Nanobody substitutions at the surface of a DUF306 protein

A loop methionine stands out on the target, a DUF306 domain-containing protein from Actinomycetes, because the starting nanobody (VHH) meets it with framework side chains instead of CDR loops. All structures here are computer models, and every effect on binding is a prediction from assessing those models, with nothing measured.

The target, possibly one domain of the full protein: MSACAAPQAGAAGTWGTDAQGKPQLVLADDGGLTGTDGCNRLVGSWELKDGTVQFGQVASTMMFCDGVDTWLSGLSTGRVDGSTLHILDVDGHEIGTLARS

The starting nanobody: QVQLVETGGGLVQPGGSLRLSCTASGFTSNVLMDNWVRQAPGKGLEWLSSIIIRNGTTLYADSVKGRFTISRDNAKNTLYLQMNSLQPDDTAVYFCAKVVDSGGRGGMDYWGQGTQVTVSS

Here is the predicted structure of the unmutated complex.
Amino acid sequence: MSACAAPQAGAAGTWGTDAQGKPQLVLADDGGLTGTDGCNRLVGSWELKDGTVQFGQVASTMMFCDGVDTWLSGLSTGRVDGSTLHILDVDGHEIGTLARS
Amino acid sequence: QVQLVETGGGLVQPGGSLRLSCTASGFTSNVLMDNWVRQAPGKGLEWLSSIIIRNGTTLYADSVKGRFTISRDNAKNTLYLQMNSLQPDDTAVYFCAKVVDSGGRGGMDYWGQGTQVTVSS
Repeated sequence: MSACAAPQAGAAGTWGTDAQGKPQLVLADDGGLTGTDGCNRLVGSWELKDGTVQFGQVASTMMFCDGVDTWLSGLSTGRVDGSTLHILDVDGHEIGTLARS
Repeated sequence: QVQLVETGGGLVQPGGSLRLSCTASGFTSNVLMDNWVRQAPGKGLEWLSSIIIRNGTTLYADSVKGRFTISRDNAKNTLYLQMNSLQPDDTAVYFCAKVVDSGGRGGMDYWGQGTQVTVSS
């Protein structure tokens, strides 16, 4: 009957905690990305390429929030490992993780 | 050149309503996201709501969900924030901010001067 092989079942969805000052990404099925680094709002795109999440042109607001670790703003690629999304920067260094929520 | 102007602020009693407007001019690049942000006296900036321009998705902070509604009128190049059930802790300067595509990662944002909203008996 239906035999659609979904691309990796772990990329689309919500990653991170819906909490003040905490990072969150929403990877929509249509390739859209929204989220927050805990301070600023993020908007962009994503796609799976060879098992790696490639984050497209991600733009954000440019606020300053005292005491907020905005590490997610450095995102470039991601790797899904079960219920964990590993976020890497442009140099390929892991900068943090987000749990599927 | 690029200008954002907020209007519609003022003094209102608890439980009241206001509609803020943000009129934009001078924008020639792609706007990716419209935002409302506020700053209460002595506090930092608080993001309230966004519209994602590509698909019209609206987003709200938990503190305003169900009370505030963001919308746009593209013909008038105007962004709105309908604020209902206002309470004293909604007192703040309210800003609109636009994130535009700058041709690279990070984007650029533009902010208005803000409009004061005061909720007081």

Residues are numbered sequentially along each chain, not by an antibody scheme. The methionine is target Met63, and it lies against the nanobody's Val37, Leu45 and Trp111. Target strand residues Thr34, Arg41 and Val43 are covered by the nanobody's Leu32, Met33, Trp47, Ile52 and Leu59, while CDR3 follows the target loop from Val58 to Met62. Each round makes one substitution in the parent sequence, meaning the best design so far.

Round 1 tries S50I in CDR2, and predicted affinity is far lower. Ser50 only grazes target Arg41, yet with isoleucine there the nanobody cannot be placed on the target with confidence. A small polar side chain may suit this spot better than a branched, greasy one.

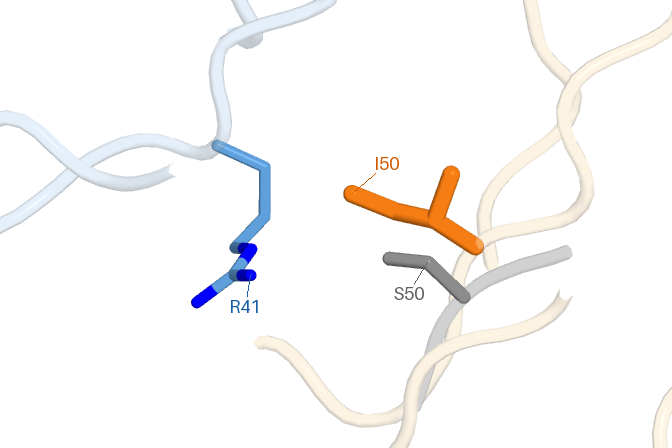
S50I beside target Arg41, with the old side chain in gray, the new one in orange and the target in blue. Dashes in these pictures mark polar contacts in a single prediction; the text counts only contacts that most of the models share.

In round 2, R105I in CDR3 is predicted to be severely damaging. Arg105 makes only slight contact with target Val58, and the variant has no reliable binding arrangement. Isoleucine gives up charge, reach and hydrogen-bond donors, but that slight contact does not explain so large a loss.

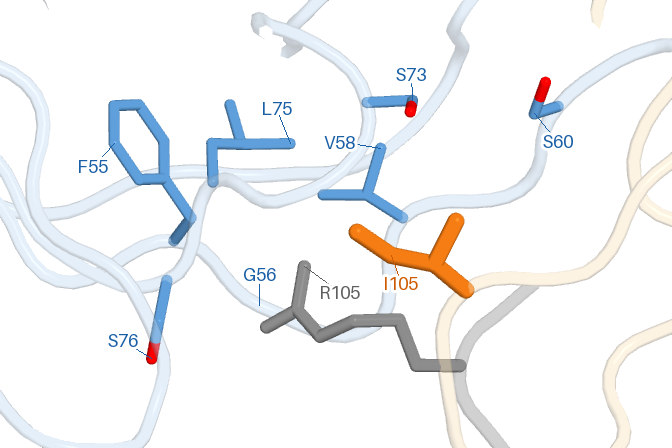
R105I among target residues including Val58, Ser60, Ser73 and Leu75.

Round 3, S50Y, gives a much poorer predicted binder. Serine's light touch on target Arg41 gives way to a complex too uncertain to interpret. Tyrosine keeps a hydroxyl and still fails as isoleucine does, which suggests that room at this CDR2 position is limited.

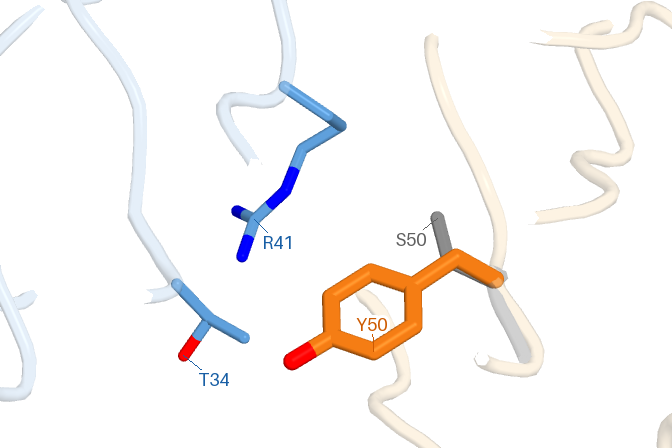
S50Y near target Thr34 and Arg41, with the variant laid onto the earlier design's pose.

Round 4 introduces L59Q in CDR2, which is predicted to boost binding. Leucine rests against target Thr34, whereas glutamine hydrogen-bonds to both Thr34 and Arg41. An amide is a plausible partner for the hydroxyl and guanidinium groups on these strands, and that pairing may account for the gain in this background. L59Q enters the parent sequence.

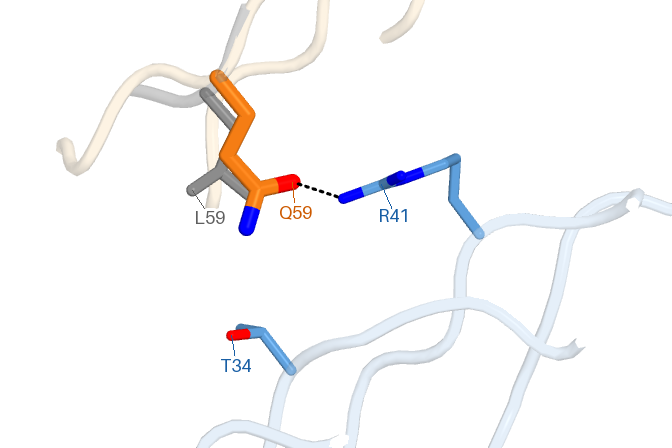
L59Q with target Thr34 and Arg41.

With M108K in round 5, predicted affinity is higher. The CDR3 methionine just brushes target Met62, and the lysine has no consistent target partner, so direct contacts do not explain the gain. A charged side chain may simply be more comfortable at a position that the target does little to cover. M108K is carried forward.

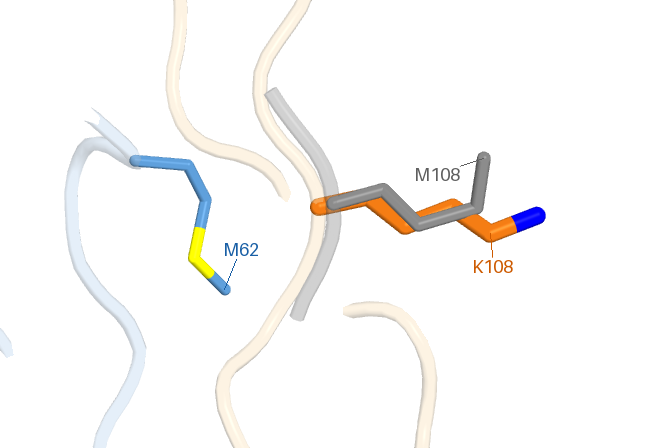
M108K beside target Met62.

Round 6 tests R54Y in CDR2, which is predicted to be tolerated, with little change either way. Arg54 forms a salt bridge with target Asp30, while tyrosine hydrogen-bonds to the same loop residue and lies against it. These contacts appear to make up for the lost charge pair. The parent sequence keeps arginine.

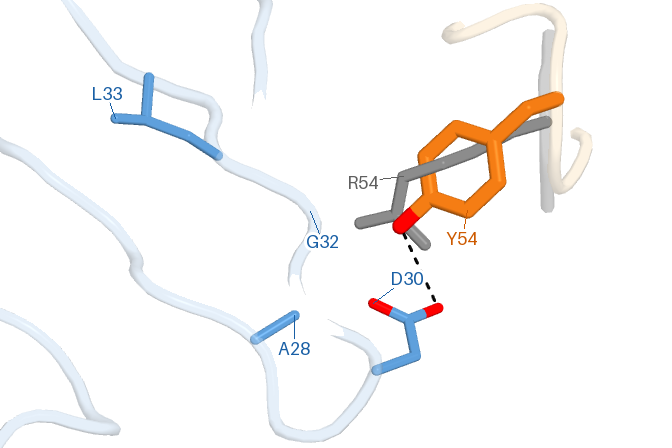
R54Y with target Ala28, Asp30, Gly32 and Leu33.

R54L, in round 7, is predicted to diminish binding. The salt bridge to target Asp30 disappears, and leucine finds no lasting contact in its place. Taken with the tyrosine result, this suggests that position 54 benefits from donating a hydrogen bond to the carboxylate, with or without a positive charge.

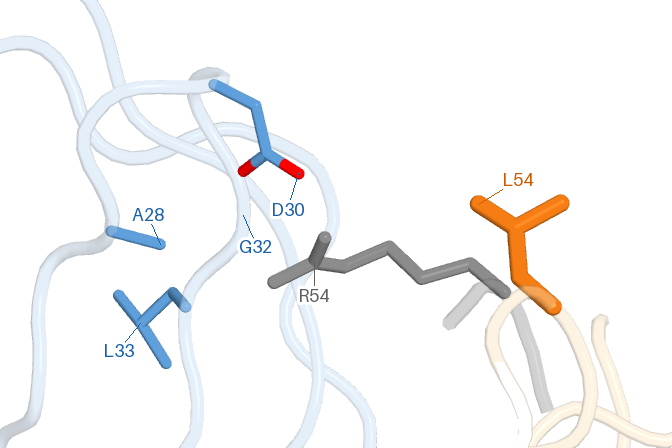
R54L with target Ala28, Asp30, Gly32 and Leu33.

Round 8 makes V99N in CDR3, and the variant is a far poorer predicted binder. Val99 nestles against target Ala59, Ser60 and Thr61, but the asparagine variant yields no trustworthy complex. The two side chains are similar in size, so the likely costs are the loss of valine's nonpolar fit and the burial of an amide without good partners.

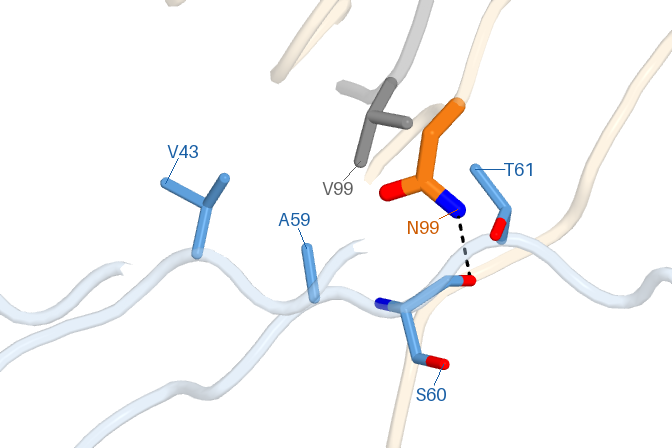
V99N with target Val43, Ala59, Ser60 and Thr61.

In round 9, G104R in CDR3 is predicted to be advantageous. Glycine and arginine alike only skim target Gln57. The difference appears next door, where the nanobody's Arg105 gains a hydrogen bond to the backbone of Gly74, in a target helix. Replacing a flexible glycine may favor a loop shape that presents this neighbor better. G104R joins L59Q and M108K in the parent sequence.

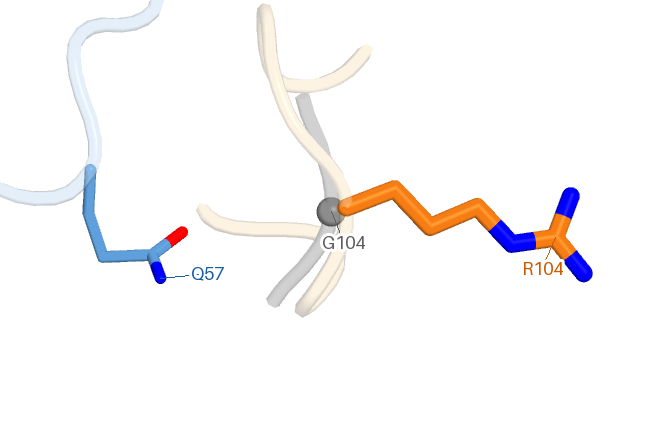
G104R beside target Gln57.

Round 10 applies G107R in the same loop, and predicted affinity is much lower. Gly107 lightly touches target Val58, Ala59 and Met62, whereas arginine holds no steady contact. The nanobody also loses the hydrogen bonds from Arg105 to the backbone of target Gly74 and Leu75, and from Gly106 to target Val58. Glycine's small size or backbone freedom probably lets this stretch of CDR3 lie close to the target.

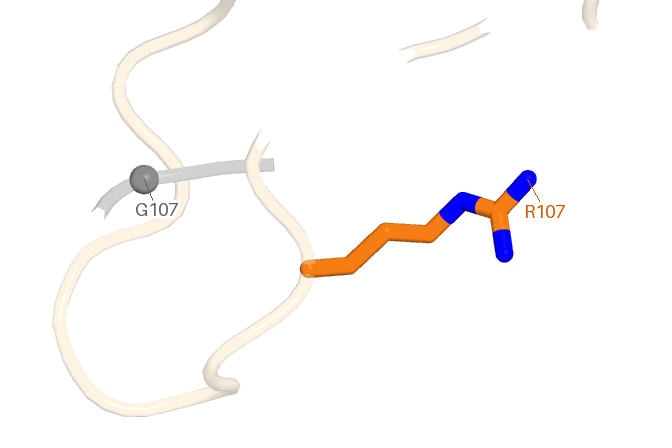
G107R, with the old binder laid onto the new pose and no target residue near enough to be drawn.

S50P, in round 11, is predicted to diminish binding sharply. Serine's marginal contact with target Arg41 is replaced by an uncertain placement of the whole nanobody. Proline is compact, so bulk may not be the only issue, as its ring also restricts the backbone and removes an amide hydrogen. Serine may be supporting the local structure in a way that isoleucine, tyrosine and proline cannot.

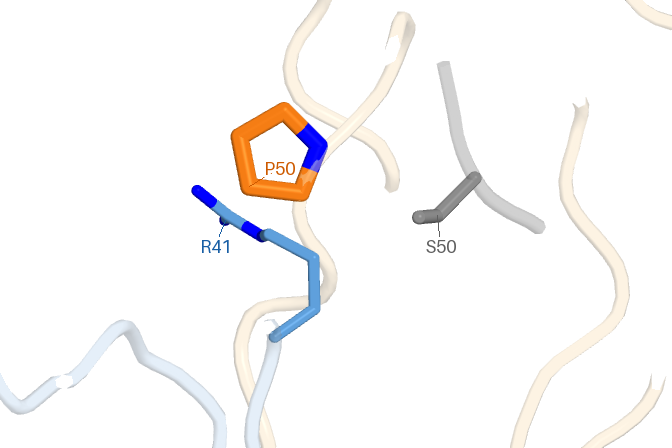
S50P near target Arg41, with the variant laid onto the earlier design's pose.

Round 12 brings M33D to CDR1 and is predicted to be highly damaging. Met33 lies across target Arg41 and Val43, and with aspartate no dependable complex emerges. An acid near an arginine might seem attractive, but methionine probably supplies nonpolar cover for the valine and the arginine's aliphatic stem, which a short carboxylate cannot provide.

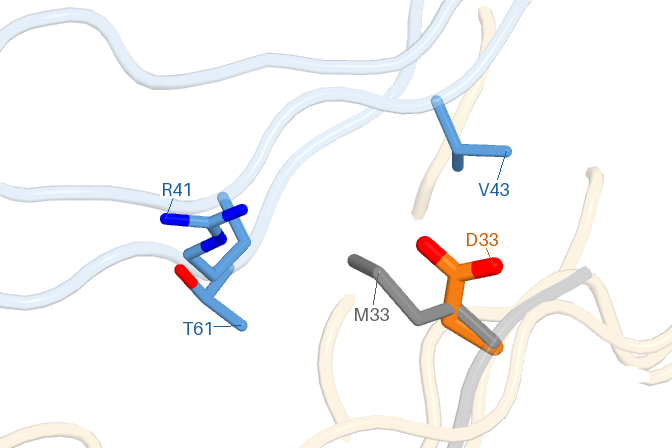
M33D near target Arg41, Val43 and Thr61, with the variant laid onto the earlier design's pose.

In round 13, G106M in CDR3 produces a much poorer predicted binder. Gly106 forms main-chain hydrogen bonds with the backbone of target Val58 and Ser60. Methionine merely grazes Val58, and the nanobody's Arg105 loses its bond to target Gly74. A side chain here seems to prevent the close approach that backbone pairing requires.

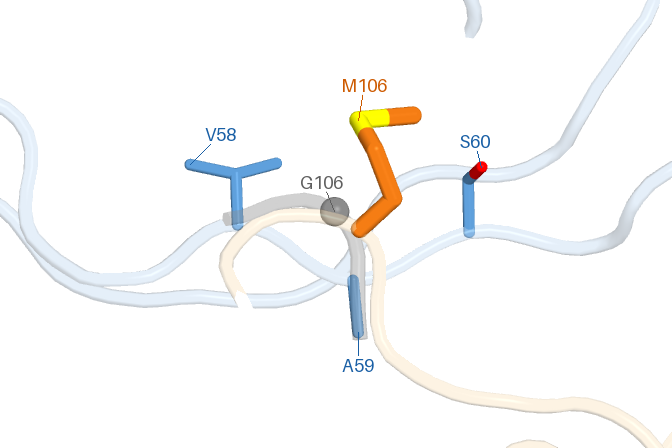
G106M with target Val58, Ala59 and Ser60.

Round 14 reverses an earlier substitution with Q59L, and predicted affinity is about the same. In the current parent sequence, Gln59 hydrogen-bonds only to target Arg41, which the restored leucine scarcely reaches. The advantage seen in round 4 therefore seems to depend on the rest of the design, perhaps because the bond to target Thr34 is no longer present. Glutamine stays.

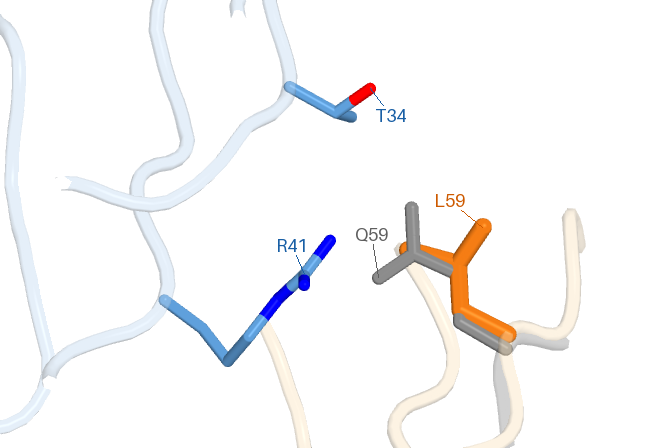
Q59L with target Thr34 and Arg41.

For D109L in round 15, predicted affinity is far lower. Asp109, in CDR3, sits against target Thr61 and Met62 and hydrogen-bonds to the Met62 backbone, while the leucine variant has no convincing docked arrangement. Leucine is similarly branched but its side chain cannot accept a hydrogen bond, which points to the polar group as the important feature.

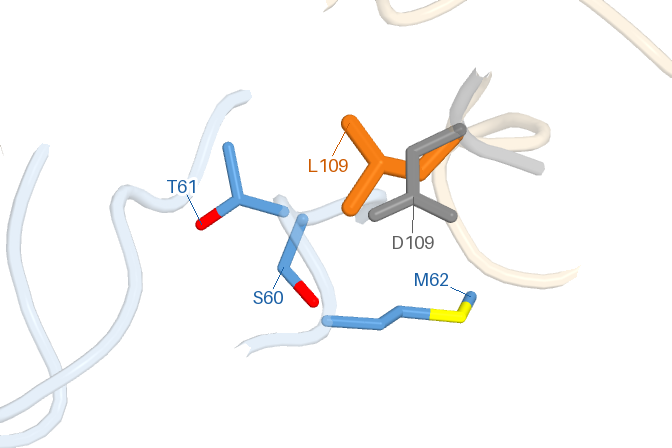
D109L near target Ser60, Thr61 and Met62, with the variant laid onto the earlier design's pose.

Round 16 repeats R54Y, now with G104R present, and predicted affinity is again essentially unchanged. Tyrosine once more trades the salt bridge to target Asp30 for a hydrogen bond and close contact, supporting the idea that either kind of pairing serves. The parent sequence retains Arg54.

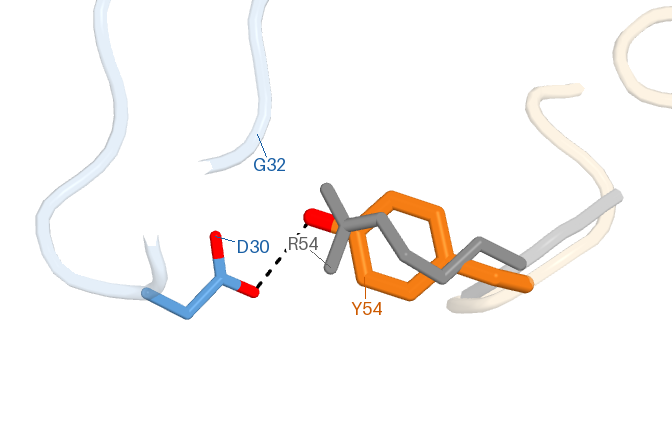
R54Y with target Asp30 and Gly32.

The best design overall is L59Q+M108K+G104R, a far better predicted binder than the starting nanobody, with a confidently modelled interface.

Its sequence: QVQLVETGGGLVQPGGSLRLSCTASGFTSNVLMDNWVRQAPGKGLEWLSSIIIRNGTTQYADSVKGRFTISRDNAKNTLYLQMNSLQPDDTAVYFCAKVVDSGRRGGKDYWGQGTQVTVSS

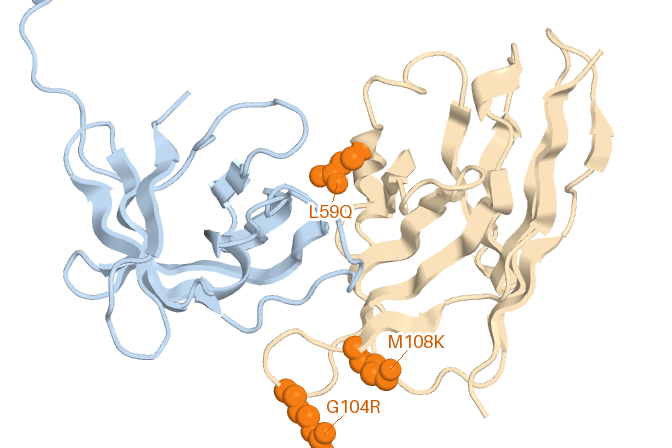
The whole final complex, with the target in pale blue, the binder in pale orange and the side chains of L59Q+M108K+G104R as orange spheres.

The predictions favor a binder whose CDR3 fits closely along the target loop from Val58 to Met62. That means a compact nonpolar valine at binder position 99, glycines at 106 and 107, and an aspartate at 109 to engage the target backbone. They also favor Arg105, which in the final model bonds to the backbone of target Gly74 and Leu75 and rests on Val90. The binder's Arg104 and Lys108 appear to help indirectly, since neither makes much contact.

Over the target's strands, the predictions favor keeping binder Met33 against Arg41 and Val43, with a small serine at binder position 50. Target Asp30 is served about equally by arginine or tyrosine at 54, and glutamine's advantage at 59 depends on context. The framework pocket around target Met63 and the nonpolar contacts of binder Leu32, Trp47 and Ile52 appear in both the starting and final models but are untested, as is the like-charge approach of binder Asp62 to target Asp18. The changes to avoid are bulk or proline at 50, large side chains at 106 or 107, short polar replacements at 33 or 99, and aliphatic replacements at 54, 105 or 109.